# Side-chain replacements in a minibinder against a phage tail assembly protein

The target is a phage tail assembly protein from Campylobacterales.

Target sequence: MARKAKVIKFEEPIIVGGKEIKEVSMRVPKGKDLKAVSHIVDTHERDMTMVSNLCDLNATMNDFDEMDGKELQQLKKELIVFLT

Starting minibinder sequence: DILSIESVEYDPDKGKLKITLRASVPPEDLKDYLSKYYWFVGIEFIDAKDRKVNSMWLQVKNVTKLENVIEKQISKHKDPTRVEAELVELPSQ

The two are predicted to dock like this:
């Protein structure tokens, strides 16, 4: 069967655009999702933009820069799980 | 260019970003063109000392009108006062 979106629940809410978010649903990335960020040169910016798109966050780089490392790692680990 | 940025407005007091996109063709023709390309708006946020202090990329998905408005609430962290934007077109294939 096909892989399914992953619900990621945060121990502490993340803040995006001034709003508290307690959980997100990360969509399974498809080739089109990888292509959609292929123009972004900086690898970190590219990965975070992909996370933002897959979770429908509309986040800025500062939203990620100010995020607690634990919650940021939850998002990054799940992206890695989907892509490996 | 089929799609272009008509205006980009940022209100630093409220942290509100408003982007207006304009299509150069009737909406009926847009659907065929949109199936062949992705569009993204890359936005850089700049402070009073002319430093880049934030950034984002927004995928443009549902262009159904000649004028399409995108509004977002943005963190005021690091006190951006203005924005610079670019529209990027990528083939879908």
């Amino acid at each position: 069967m096909a892989r399914k979106a992953k619900v990621i629940k945060f121990e502490e809410p993340i803040i995006v655009g001034g709003k508290e978010i307690k959980e997100v649903s990360m969509r399974v990335p498809k080739g089109k999702d990888l292509k959609a960020v292929s123009h972004i040169v900086d690898t970190h910016e590219r990965d975070m933009t992909m996370v933002s798109n897959l979770c429908d966050l509309n986040a800025t780089m500062n939203d990620f820069d100010e995020m607690d490392g634990k919650e940021l790692q939850q998002l990054k680990k799940e992206l890695i799980v989907f892509l490996t | 260019d089929i799609l272009s940025i008509e205006s980009v407005e940022y209100d630093p007091d409220k942290g509100k970003l408003k982007i207006t996109l304009r299509a150069s063709v009737p909406p009926e023709d847009l659907k065929d063109y949109l199936s062949k390309y992705y569009w993204f708006v890359g936005i850089e946020f700049i402070d009073a000392k002319d430093r880049k202090v934030n950034s984002m990329w927004l995928q443009v998905k549902n262009v159904t009108k000649l004028e399409n408005v995108i509004e977002k609430q943005i963190s005021k962290h690091k006190d951006p006062t203005r924005v610079e934007a670019e529209l990027v077109e990528l083939p879908s294939q």

All structures and binding effects described here are predicted by computation, and none has been measured.

## The binder's loops and their neighbours

Round 1 makes the replacements P91Q and S92D near the binder's C terminus, and the result is a poorer predicted binder than its parent, the starting design. In the parent, Pro91 grazes target Lys35, and the backbone of Ser92 hydrogen-bonds to the same lysine. The variant cannot be placed reliably on the target, so its contacts are unknown, and both replacements are dropped.

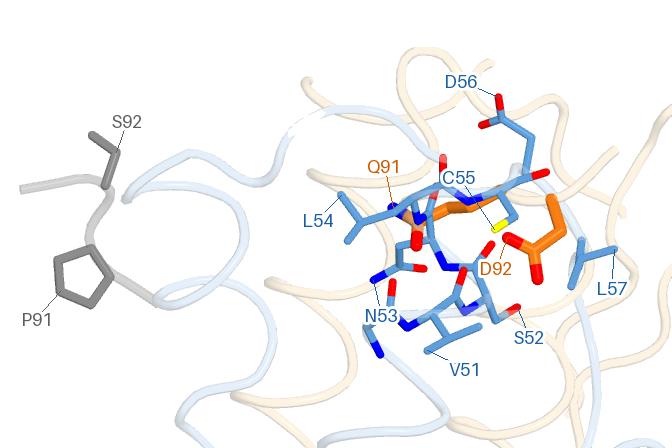
P91Q and S92D overlaid on the parent's pose, with old side chains in gray, new ones in orange and target residues Met50 to Leu57 in blue. The close-ups each come from a single predicted structure, whose polar contacts are dashed; some don't hold up in repeat predictions, and the text doesn't count them.

Round 2 introduces Y38T in a binder loop and is expected to give a weaker binder. Tyr38 rests against Lys32 and Lys35 of a target helix, whereas the threonine variant has no dependable modelled position. In this parent, the ring may be needed to reach the lysines' aliphatic stems.

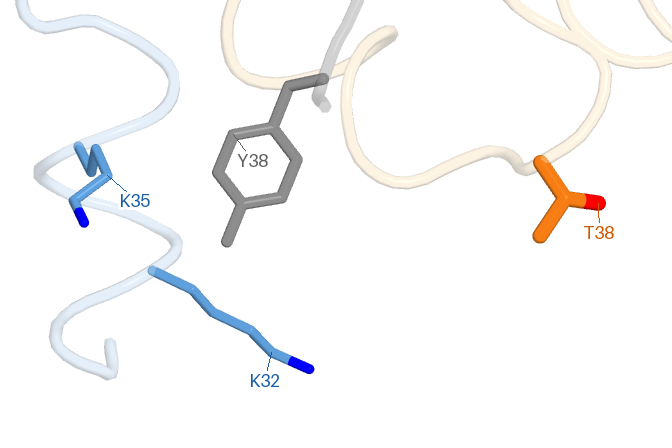
Y38T overlaid on the parent's pose, with target Lys32 and Lys35.

In round 3, L58F and I74P together yield a poorer predicted binder. Leu58, in the binder's fourth strand, brushes target Asn58, and the binder's loop residue Ile74 lies against target Thr60. No reliable complex emerges for the variant. Either the bulkier ring or proline's restricted backbone could be responsible.

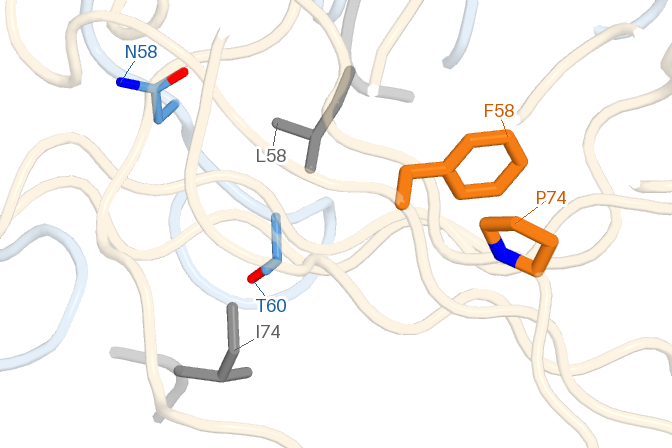
L58F and I74P overlaid on the parent's pose, with target Asn58 and Thr60.

Round 4 tries Y38A, which is also expected to be a weaker binder. Its placement is again uncertain, and a methyl group presumably cannot replace the tyrosine's contact with target Lys32 and Lys35. The starting design remains the parent.

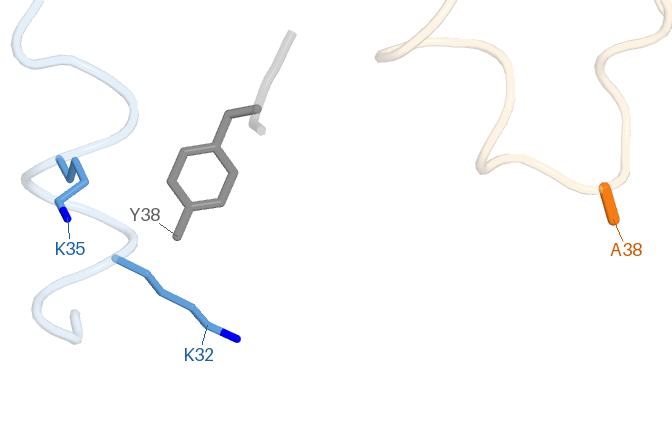
Y38A overlaid on the parent's pose, with target Lys32 and Lys35.

## The binder's helix and sheet

With L34Q in the binder's helix, round 5 produces a better predicted binder, which becomes the parent. Neither residue holds a steady contact with the target, so the effect appears indirect. Elsewhere, binder Ser75 gains hydrogen bonds to target Asp63 and the backbone of target Gly17, and binder His77 exchanges target Glu66 for Asn62. Binder Lys61 also no longer sits near the like charge of target Arg27.

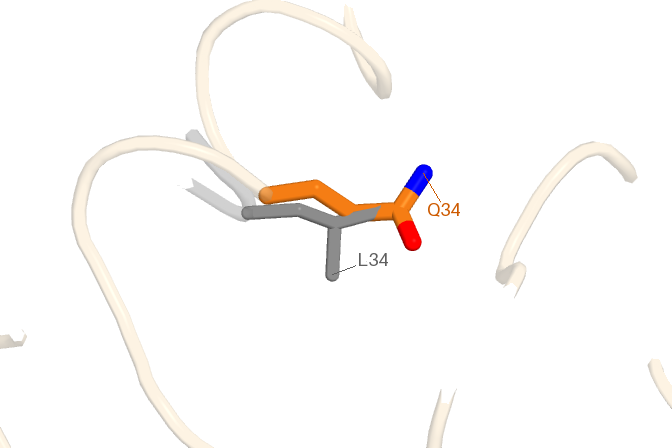
L34Q, with no target residue near enough to be drawn.

Round 6 combines S35K and N54D; the variant is expected to be a stronger binder and is carried forward. Binder position 35, in the helix, has no lasting target contact before or after. In the fourth strand, Asp54 preserves the asparagine's packing against target Thr60 and Asn62, along with its hydrogen bonds to Thr60 and the backbone of Met61 and Asn62. A carboxylate may suit this spot because a target helix begins here, and helix N termini favor negative charge, although the round does not isolate that effect. Binder Phe45 and Met56 gain packing, while Ser55, Ile74 and His77 give up contacts.

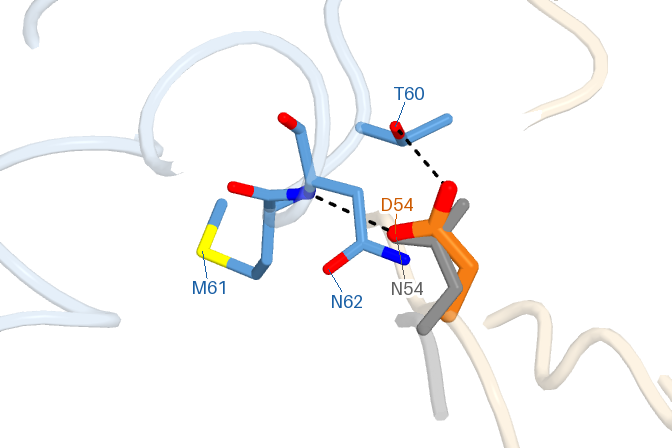
N54D beside target Thr60, Met61 and Asn62.

Round 7 pairs Y38T with W57G, giving a better predicted binder and a new parent. Trp57, in the binder's fourth strand, lies against target His39, Ile40 and Thr49 and hydrogen-bonds to Glu45; glycine only skims target Thr49 and Asn53. Thr38 meets target Ala36 in place of the lysines, and binder Gln59 gains a hydrogen bond to target Asp33 and packing against Ala36. Since Y38T alone is unfavorable in round 2, context evidently matters. Removing the large indole may let the sheet settle where shorter side chains can reach the target.

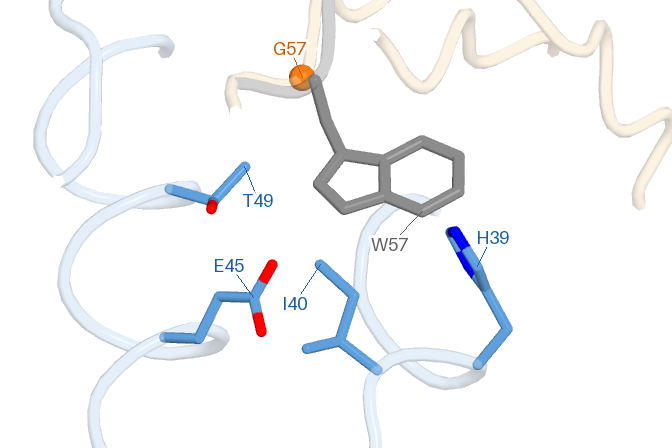
W57G with target His39, Ile40, Glu45 and Thr49.

The F40L variant of round 8 is expected to be a stronger binder and is retained. In the binder's third strand, Phe40 touches target His39 and Thr49, while leucine keeps only His39. Binder Met56 and Leu58 gain packing against target Ala59 and Asn58, respectively, which suggests that the smaller side chain lets the neighbouring strand fit more closely.

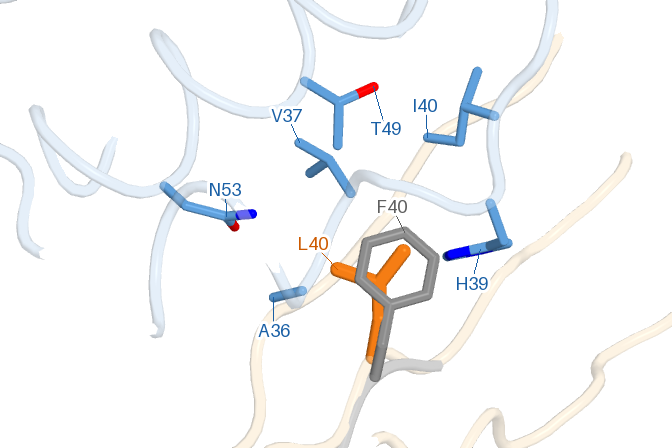
F40L among target Ala36, Val37, His39, Ile40, Thr49 and Asn53.

Round 9 makes V83I in the binder's sixth strand, and this better predicted binder becomes the parent. Neither side chain steadily touches the target, and binder Leu58 and His77 lose interactions, so the contacts do not explain the gain.

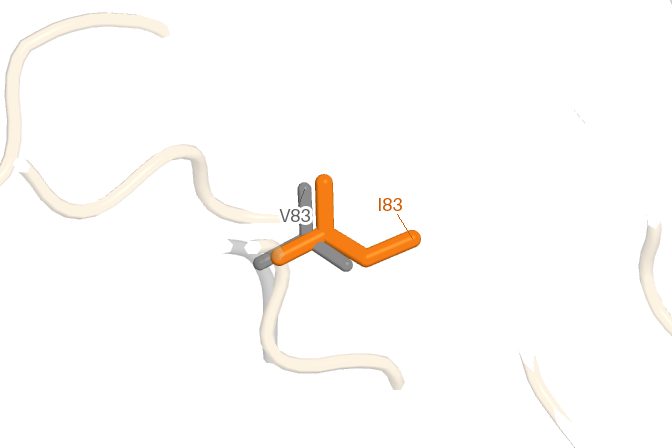
V83I, with no target residue within drawing range.

In round 10, D32E leaves predicted binding essentially unchanged. Neither acid at this position in the binder's helix engages the target consistently, and the parent keeps Asp32.

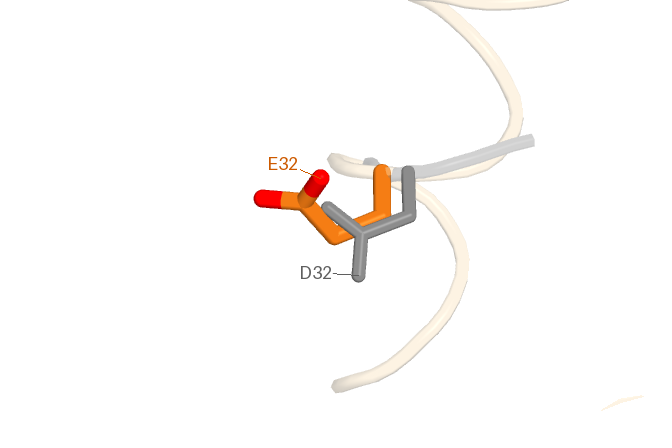
D32E, with no target residue close enough to show.

## The binder surface along the target's helices

Round 11 introduces K36A, Y37N, V41I and Q59F together, and the result, expected to be a stronger binder, is the next parent. In the fourth strand, Phe59 gives up the glutamine's hydrogen bond to target Asp33 but keeps the backbone hydrogen bond to target Asn53. Its packing extends from target Ala36 and Asn53 to Asp33, Val37 and Met50, a partly hydrophobic patch that plausibly suits an aromatic ring.

Binder positions 36 and 37, previously without steady contacts, now hydrogen-bond to target Lys35, the former through its backbone, while Ile41 stays out of the interface. New hydrogen bonds also join binder Gln34, Thr38 and Gly57 to target Lys32, Asp33 and Asn53, respectively. No single replacement can be credited with the gain.

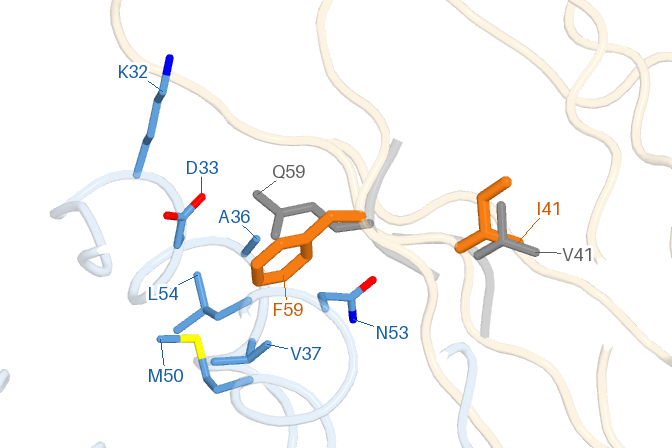
Q59F and V41I with target Lys32, Asp33, Ala36, Val37, Met50, Asn53 and Leu54.

T38E and F59H, in round 12, make a far poorer predicted binder and are discarded. Glu38 forms a salt bridge with target Lys32 but lacks the threonine's hydrogen bond to target Asp33 and its contact with Ala36. His59 still meets target Asp33, Ala36 and Asn53, yet no longer reaches Val37 or Met50. Hydrogen bonds from binder Gln34, Asn37 and Gly57 also disappear. The new charge pair apparently cannot offset these losses, whichever replacement causes them.

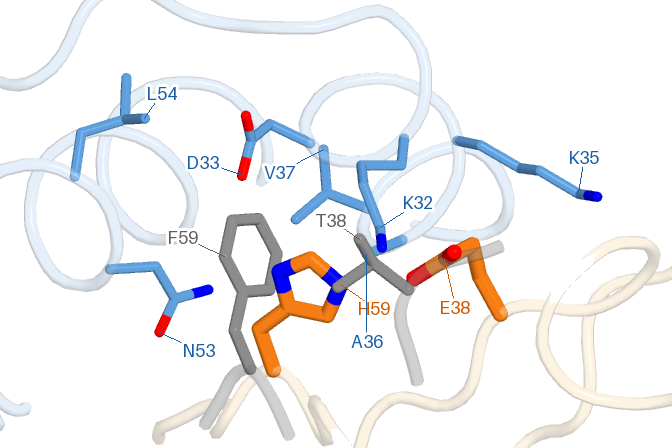
T38E and F59H with target Lys32, Asp33, Lys35, Ala36, Val37, Asn53 and Leu54.

Round 13 combines D54N with F59S and is expected to give a much weaker binder, so the parent stands. Asn54 keeps its hydrogen bonds to target Thr60 and the nearby backbone but loses the aspartate's packing and side-chain hydrogen bond with target Asn62. Ser59 hydrogen-bonds to target Asn53 and supplies none of the ring's packing. Binder residues 34, 36 and 37 lose their hydrogen bonds, although binder Lys52 gains a salt bridge with target Glu45. The loss of Phe59 is common to this round and the previous one, which points to its importance without isolating it.

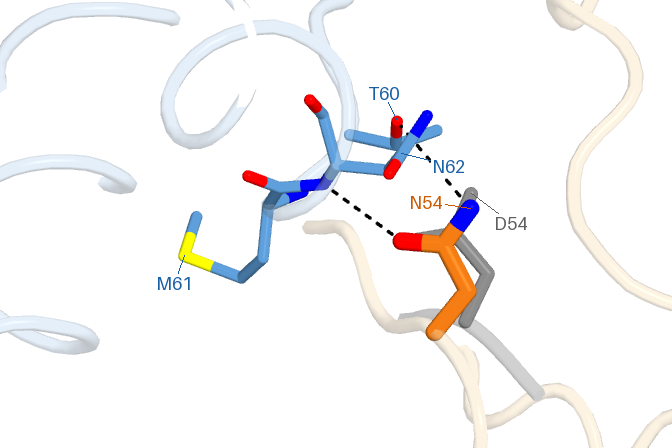
D54N beside target Thr60, Met61 and Asn62.

## The margins of the interface

Round 14 tests A36V in the binder's helix and gives a comparable predicted binder, which is not adopted. The hydrogen bond to target Lys35 comes from the backbone and survives the replacement. An added contact between binder Leu40 and target Val37 brings no evident benefit.

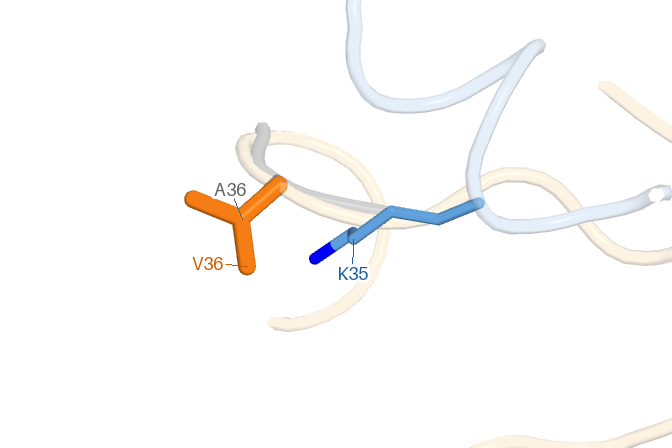
A36V beside target Lys35.

After K61D in round 15, the design is expected to bind about as well as the parent, and Lys61 stays. This binder loop lysine forms a salt bridge with target Asp33, whereas aspartate finds no steady partner. The bridge therefore seems to contribute little, perhaps because water competes for both charges.

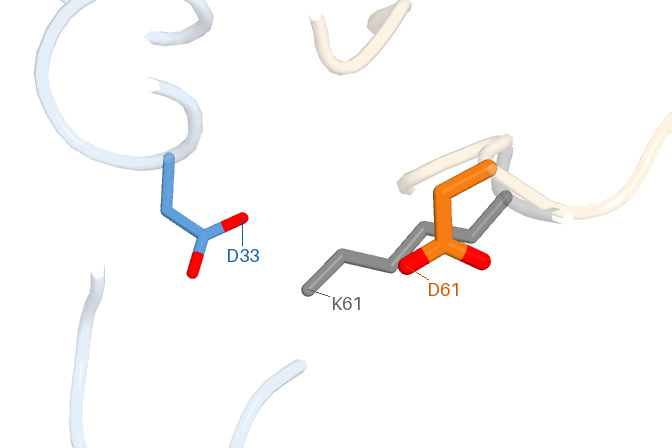
K61D beside target Asp33.

Round 16 makes V53I in the binder's fourth strand, with no appreciable change in predicted binding. Both residues hydrogen-bond to target Asn62 through their backbone, which probably makes the extra carbon immaterial. Val53 is kept.

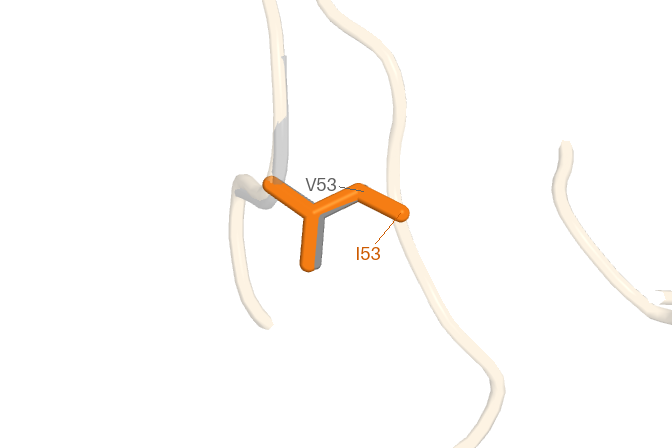
V53I, with no target residue near enough to appear.

## What the target asks of a binder

The best design is the one from round 11, a far better predicted binder than the start, with a confidently modelled interface. It carries L34Q, S35K, K36A, Y37N, Y38T, F40L, V41I, N54D, W57G, Q59F and V83I.

Final sequence: DILSIESVEYDPDKGKLKITLRASVPPEDLKDYQKANTWLIGIEFIDAKDRKVDSMGLFVKNVTKLENVIEKQISKHKDPTRIEAELVELPSQ

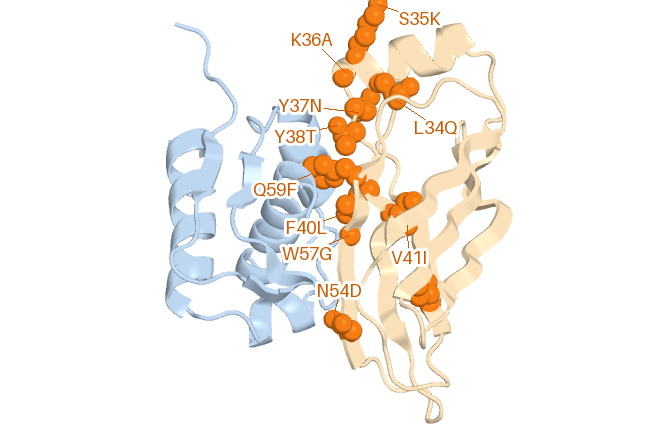
The whole final complex, with the target in pale blue, the binder in pale orange and side chains that differ from the start as orange spheres.

The predictions favor an interface built on the binder's fourth strand. At one end, Asp54 and the backbones of Val53 and Ser55 hydrogen-bond to the target's Thr60 to Asn62 segment, while Met56 covers target Asn58 to Thr60. At the other, a hydrophobic ring at binder position 59 reaches target Val37 and Met50. Smaller residues are favored around them: glycine at 57, leucine at 40 and, in that setting, threonine at 38, which bonds to target Asp33 as binder Asn37 bonds to target Lys35. Of these preferences, only Leu40 rests on a replacement made alone.

The predictions disfavor combinations that put a smaller, polar residue at binder position 59, even when a salt bridge appears elsewhere. They also disfavor shortening Tyr38 on its own in the starting design, and the pairs L58F with I74P and P91Q with S92D. Slightly larger side chains at binder positions 36 and 53, where the backbone makes the contact, offer no predicted advantage.